Design review of a minibinder against naphthalene 1,2-dioxygenase

Target, naphthalene 1,2-dioxygenase from Paraburkholderia aromaticivorans (possibly a single domain): MQESALFIGNLTDIADQDVSRFNVHGVDIAVYRVGDEVFATSNICTHGKAFLSDGYFENFEIECPLHQGRFDVRSGAALCKPLTEDLATYRVEIVEGHVYLEFPCSNN

Starting binder, 87 residues: SSLRRRRREAAEAELRRVLLEMKEAIDRGELDPRESYRKALAAVRLFESYEDIEDTILETLDPMTKAQRRAIYEILKEALAVWEAEQ

Backbone model:
């Protein structure tokens, strides 16, 4: 068990092939599921303020609904550089179908 | 209480009003994309700052449903593109 990790839900409750919105300790987080893999980034687009959870998710890429900025959800890398900063990412662990998010400020 | 502050607050109020009208129209199945675009563009043109436009949009749309926000984003992205080109 990752003692600093925060439980966010069961894998089966996270929409497959889609992006979902979570509030984790007051931080707006986008969570992406592709089968048995789950990734997490900031939910606020760095190109222009919009909710990425409202965007279009395909092939490990999230497209911002307002400015069409695209990011790789695995790394947070902006795919339209140099105009856009990378997204913050969060480590995700899945233990027996339970999904945990490692949140940087919660290591105590 | 500067003239600039009052203009900003008026712009924010007008954009918020237009966005909420779009939400209500969506709920009734009566959204007219062309009319909504014209209103949205007129509202964003009242702003001097792109960041203020974005903050107003984010705050106003936050309590809406995903479907409502997506429909509104489709209209807003064209209005914002025009605003940016005019700067």
């Amino acid at each position: 068990m990752q003692e600093s990790a925060l439980f966010i839900g069961n894998l089966t409750d996270i929409a497959d092939q889609d992006v979902s919105r979570f509030n984790v300790h007051g931080v707006d987080i986008a969570v992406y599921r592709v089968g048995d893999e789950v990734f997490a980034t900031s939910n606020i687009c760095t190109h222009g303020k919009a909710f990425l959870s409202d965007g279009y998710f395909e092939n490990f890429e999230i497209e911002c609904p307002l400015h069409q900025g695209r990011f790789d959800v695995r790394s947070g890398a902006a795919l339209c550089k140099p105009l856009t900063e990378d997204l913050a990412t969060y480590r995700v662990e899945i233990v027996e179908g339970h999904v945990y998010l490692e949140f940087p400020c919660s290591n105590n | 209480s500067s003239l600039r502050r009052r203009r900003r607050e008026a712009a924010e109020a007008e954009l918020r009003r237009v966005l909420l009208e779009m939400k209500e129209a969506i709920d009734r199945g009566e959204l007219d994309p062309r009319e909504s675009y014209r209103k949205a563009l007129a509202a964003v043109r009242l702003f001097e700052s792109y960041e203020d436009i974005e903050d107003t949009i984010l705050e106003t749309l936050d309590p809406m449903t995903k479907a409502q926000r997506r429909a509104i984003y489709e209209i807003l992205k064209e209005a914002l593109a025009v605003w940016e080109a005019e700067q």

The site centred on the target's Lys49 to Tyr56 stretch and its Pro65 to His67 loop, with Asp18 and Arg21 on a strand alongside. The binder met it with its third and fourth helices. All structures and outcomes here were computed, and none was tested experimentally. Each round mutated the best binder so far, called the reference, and was compared with it.

Round 1. L58A ranked worse. Leu58, on the third helix, had packed against target Lys49, Ala50 and Phe51, whereas alanine only grazed Lys49 and Phe51. The shorter side chain probably left this largely nonpolar patch less well covered in the starting design.

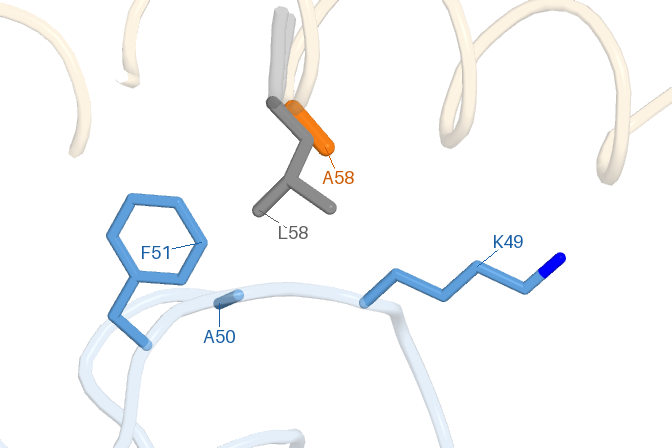
L58A beside target Lys49, Ala50 and Phe51, with the old side chain gray, the new one orange and target residues blue. These views use one predicted model apiece and draw its polar contacts as dashes; the discussion ignores those that don't recur across predictions.

Round 2. K77G+L80Q left the ranking about where it was. Both fourth-helix residues had rested on target Leu66. Gly77 hardly reached that loop, and Gln80 lay against target His67 instead. Hydrogen bonds from binder Tyr50 to target His67 and binder Glu74 to target Tyr56 also disappeared, at no evident net cost.

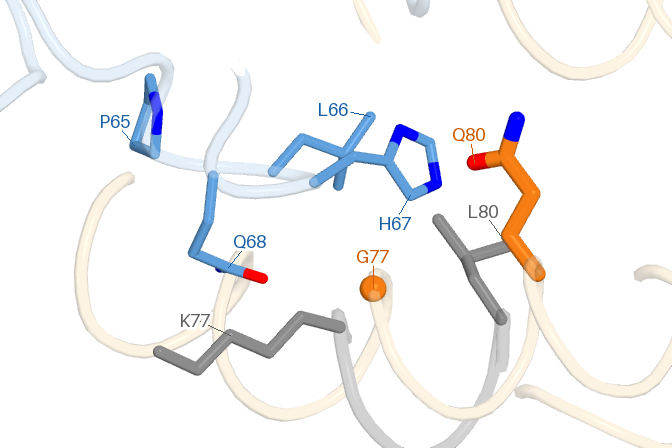
K77G+L80Q with target Pro65, Leu66, His67 and Gln68.

Round 3. L46G+K77R ranked about level. Position 46, on the second helix, had no lasting target contact as either residue. Arg77 traded lysine's packing on target Leu66 for a hydrogen bond to the Pro65 backbone and packing on Gln68, apparently an even exchange.

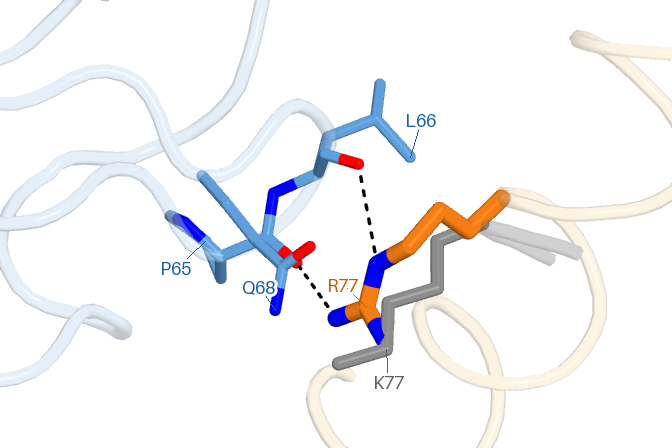
K77R near target Pro65, Leu66 and Gln68.

Round 4. E84S made no real difference. Neither glutamate nor serine, near the end of the fourth helix, held a steady contact with the target.

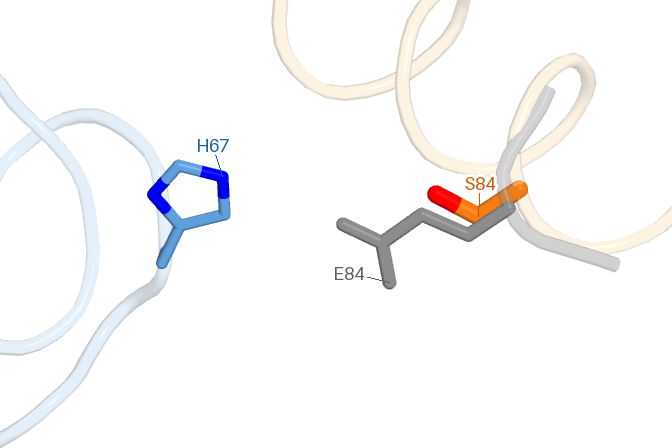
E84S with target His67.

Round 5. K66R ranked much the same. Binder Lys66, on the fourth helix, had hydrogen-bonded to the backbone of target Ser53 and packed on Asp54. Arginine kept that bond and formed a salt bridge with target Asp18 in place of the packing. Binder Tyr73 lost its hydrogen bond to target Asp54, which may have offset the gain.

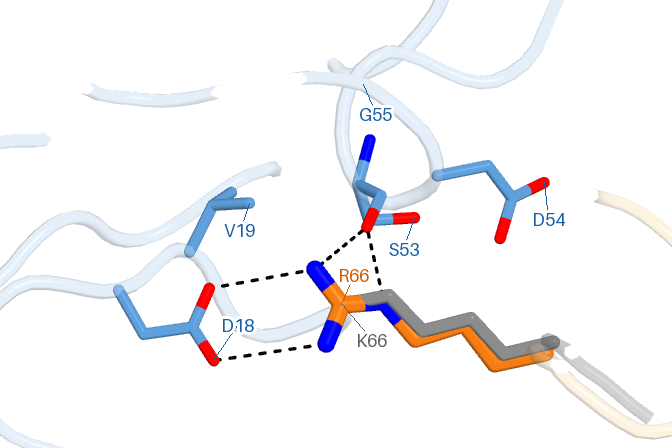
K66R among target Asp18, Ser53 and Asp54.

Round 6. L58R+K77E ranked worse. Arg58 retained only target Phe51 of leucine's packing partners and brought a positive charge toward target Lys49. Glu77 left target Leu66 to hydrogen-bond with Gln68, and binder Glu74 lost its bond to target Tyr56. Either mutation could have been responsible.

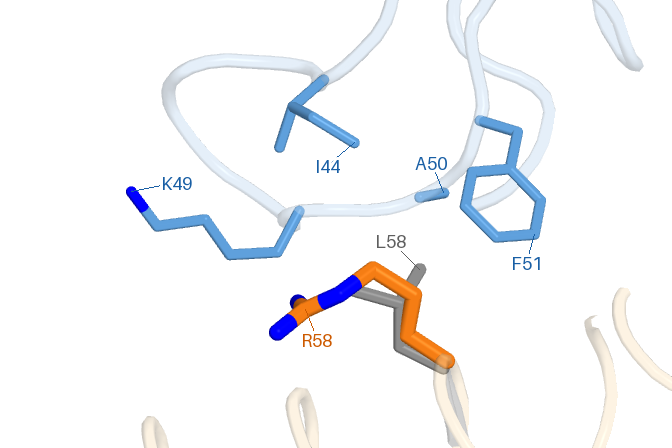
L58R with target Ile44, Lys49, Ala50 and Phe51.

Round 7. E54T+K66R ranked better and became the reference. Binder Glu54, on the third helix, had packed on target Gly48 and Lys49 and hydrogen-bonded to the Lys49 backbone. The smaller threonine simply packed on Lys49, as binder Asp55 now did too. Arg66 again engaged target Asp18 and Ser53, while binder Arg70 lost its packing on target Tyr56 and binder Tyr73 its bond to target Asp54. Since K66R alone had been neutral, Thr54 probably contributed, by itself or together with the arginine.

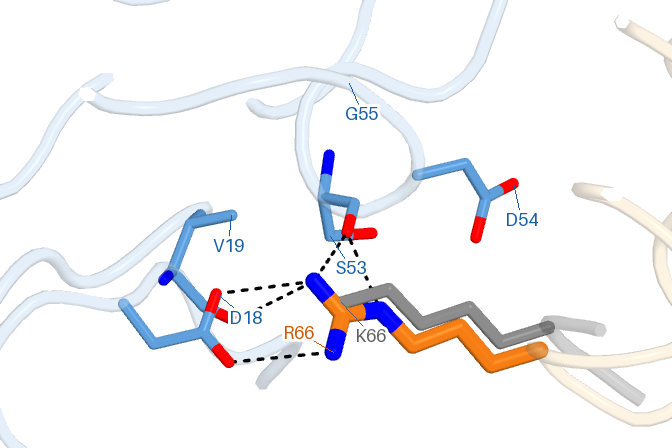
K66R, made alongside E54T, with target Asp18, Ser53 and Asp54.

Round 8. L58A ranked about even with the new reference. Leu58 had been packing on target Ile44 as well as Lys49, Ala50 and Phe51. Alanine kept only Phe51, and binder Thr54 came off target Lys49. The contacts did not explain why a mutation that hurt in round 1 was tolerated here.

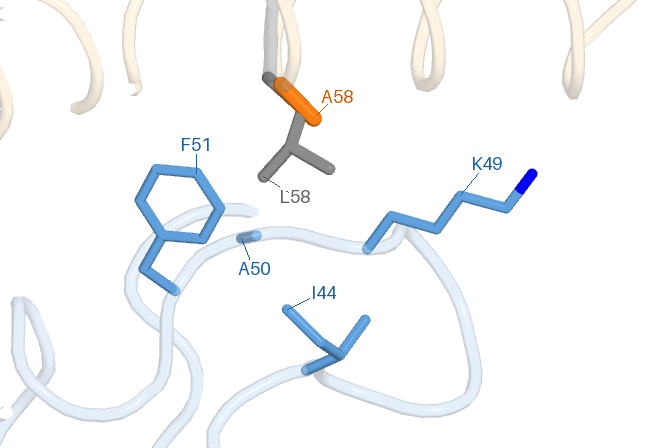
L58A with target Ile44, Lys49, Ala50 and Phe51.

Round 9. With R70F, the design ranked far worse. Arg70, on the fourth helix, had hydrogen-bonded to the backbone of target Asp54 and Gly55 and packed on Asp54. Phenylalanine packed on target Tyr56 instead. Binder Tyr73 regained its bond to target Asp54 but left Ala50, and binder Tyr50 stopped packing on target His67. The likely problem was that a nonpolar ring could neither satisfy backbone carbonyls nor complement the nearby acid.

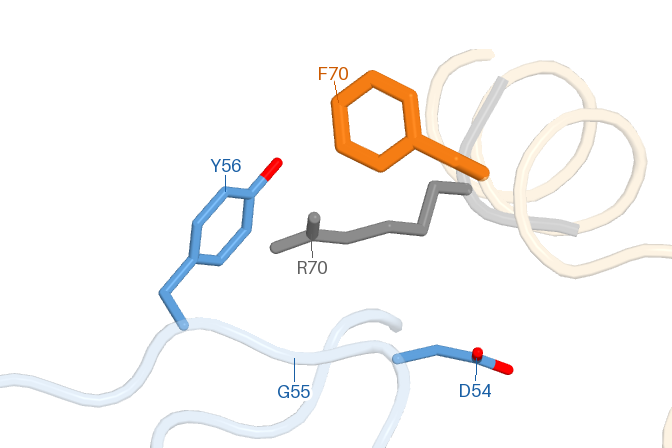
R70F beside target Asp54, Gly55 and Tyr56.

Round 10. L58F+E74M ranked worse. Phe58 kept target Ile44, Lys49 and Phe51 but lost Ala50, and binder Thr54 and Asp55 no longer packed on target Lys49. Met74, on the fourth helix, only brushed target Tyr56, to which glutamate had hydrogen-bonded. The bulkier ring, the missing bond or both may have mattered.

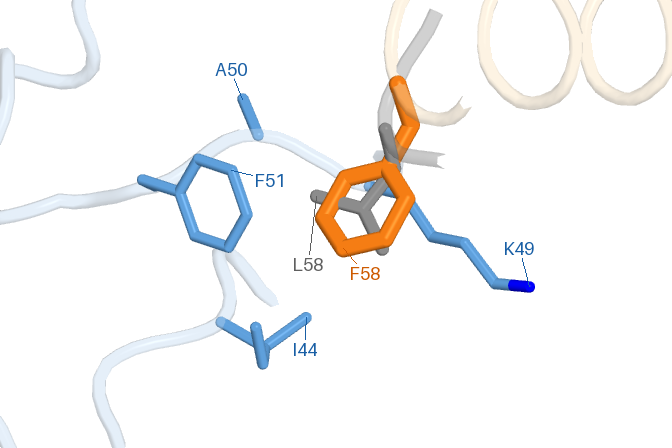
L58F against target Ile44, Lys49, Ala50 and Phe51.

Round 11. L61W+Y73G also ranked worse. Binder Tyr73 had spanned target Ala50, Asp54, Pro65 and Leu66 and hydrogen-bonded to the Phe51 backbone. Glycine, with no side chain, made only faint contact with Pro65 and Leu66. On the third helix, Leu61 had skimmed target Phe51, while Trp61 packed on target Leu66, joined by binder Ile57. Binder Arg70 regained target Tyr56, but the third helix lost packing on target Ile44 and Lys49, and binder Glu74 came near the like-charged target Glu63. Removing the central ring was a plausible cause, though it was not tested alone.

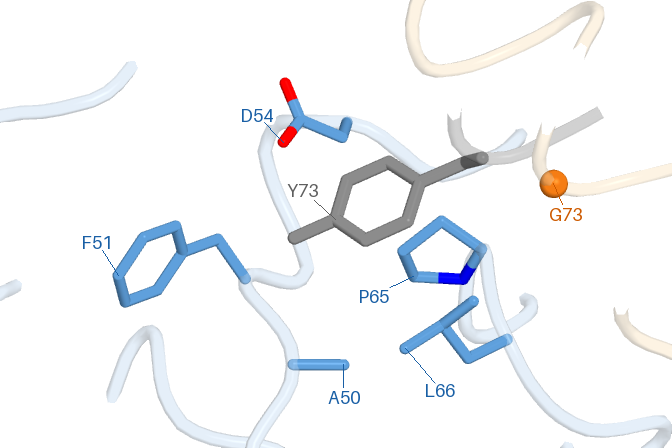
Y73G with target Ala50, Phe51, Asp54, Pro65 and Leu66.

Round 12. K23R ranked better and was carried forward. Neither lysine nor arginine at this first-helix position made steady contact with the target, so the interface offered no explanation.

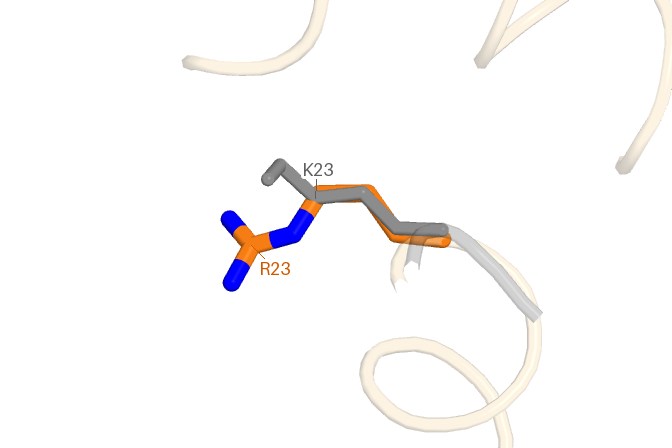
K23R, with no target residue close enough to be drawn.

Round 13. Y50E ranked better, giving a new reference. Tyr50, on the third helix, had both packed on and hydrogen-bonded to target His67. Glutamate kept a hydrogen bond, and binder Leu80 took up packing on the histidine. A carboxylate is a good acceptor for an imidazole NH, which may be why it suited this spot.

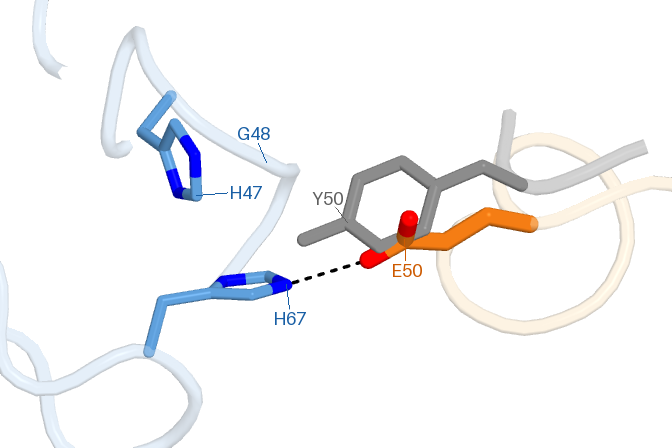
Y50E near target His47, Gly48 and His67.

Round 14. L58I+K77T ranked far worse. Isoleucine, branched closer to the backbone than leucine, kept target Lys49, Ala50 and Phe51 but lost Ile44. Thr77 replaced packing on target Leu66 with hydrogen bonds to Gln68 and the backbone of Pro65 and Leu66, while binder Glu74 lost its bond to target Tyr56. These shifts did not readily account for so large a drop, and neither mutation was isolated.

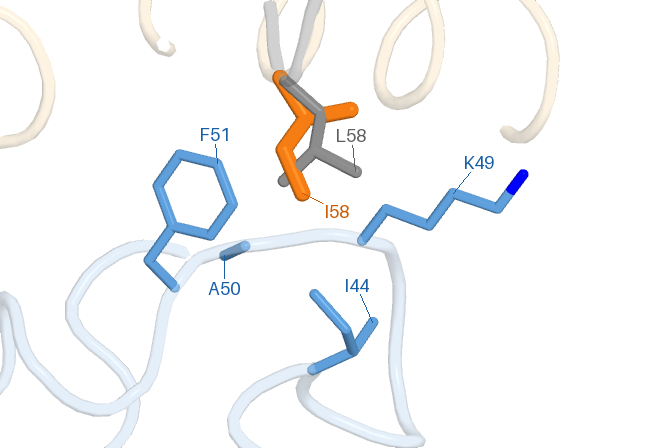
L58I with target Ile44, Lys49, Ala50 and Phe51.

Round 15. The reversion R66K ranked worse. Lysine kept the hydrogen bond to the backbone of target Ser53 but lost the salt bridge to Asp18. Arginine's longer reach therefore seemed useful in this background, although it had brought no net gain in round 5.

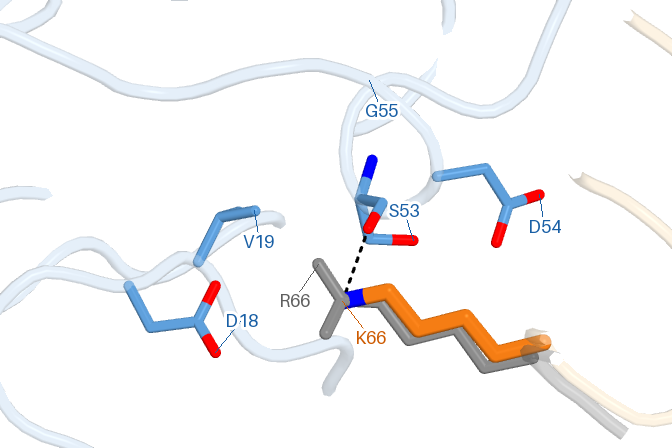
R66K among target Asp18, Ser53 and Asp54.

Round 16. E50W+Y73F ranked far worse. Trp50 packed on target Gly48 and gave up glutamate's hydrogen bond to His67. Phe73 preserved tyrosine's packing but, lacking the hydroxyl, lost the bond to the backbone of target Phe51. Binder Leu58 also left target Ile44, and binder Leu80 left target His67. Both mutations removed a hydrogen bond, and their effects could not be separated.

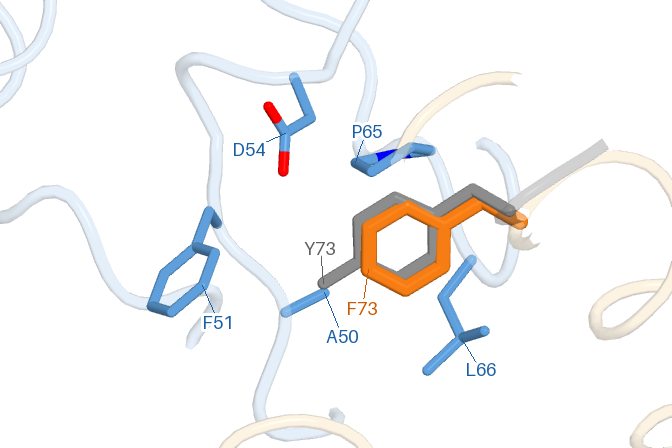
Y73F with target Ala50, Phe51, Asp54, Pro65 and Leu66.

The best design came from round 13 and carried K23R+Y50E+E54T+K66R. It ranked far better than the start, with a confidently predicted interface.

Final binder: SSLRRRRREAAEAELRRVLLEMREAIDRGELDPRESYRKALAAVRLFESEEDITDTILETLDPMTRAQRRAIYEILKEALAVWEAEQ

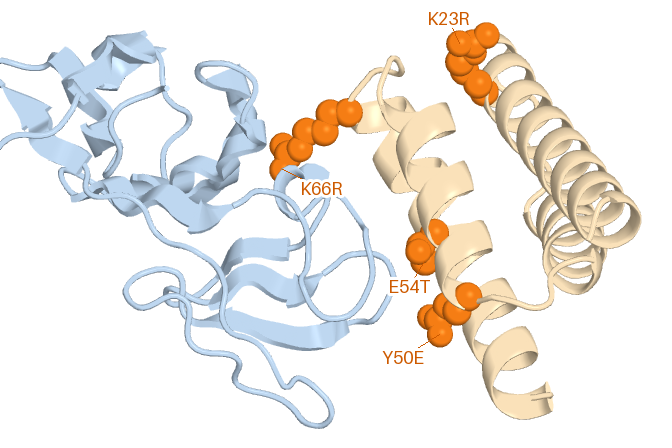
The final complex, with the target pale blue, the binder pale orange and side chains that differ from the start as orange spheres.

On the binder's fourth helix, the predictions favored Arg70 against the backbone of target Asp54 and Gly55, and, in the later designs, Arg66 reaching target Asp18. Tyr73 combined broad packing with a hydrogen bond, though it was only replaced alongside other mutations. On the third helix, they favored Glu50 as a partner for target His67, the compact Thr54 on target Lys49 (tested only with Arg66), and Leu58 over target Ile44, Ala50 and Phe51. No replacement improved on that leucine, although alanine was tolerated once. Binder Asp55, Asp62 and Arg69 formed salt bridges with target Lys49, Arg21 and Asp54 respectively, but were never varied. Arg23 was preferred for no visible reason.

The clearest thing to avoid was phenylalanine at binder position 70. Paired mutations also argued, less directly, against arginine, phenylalanine or isoleucine at 58, and against removing the hydrogen-bonding groups at 50 and 73. Overall, the predictions favored a close-fitting nonpolar centre edged by charged side chains matched to the target's polar groups.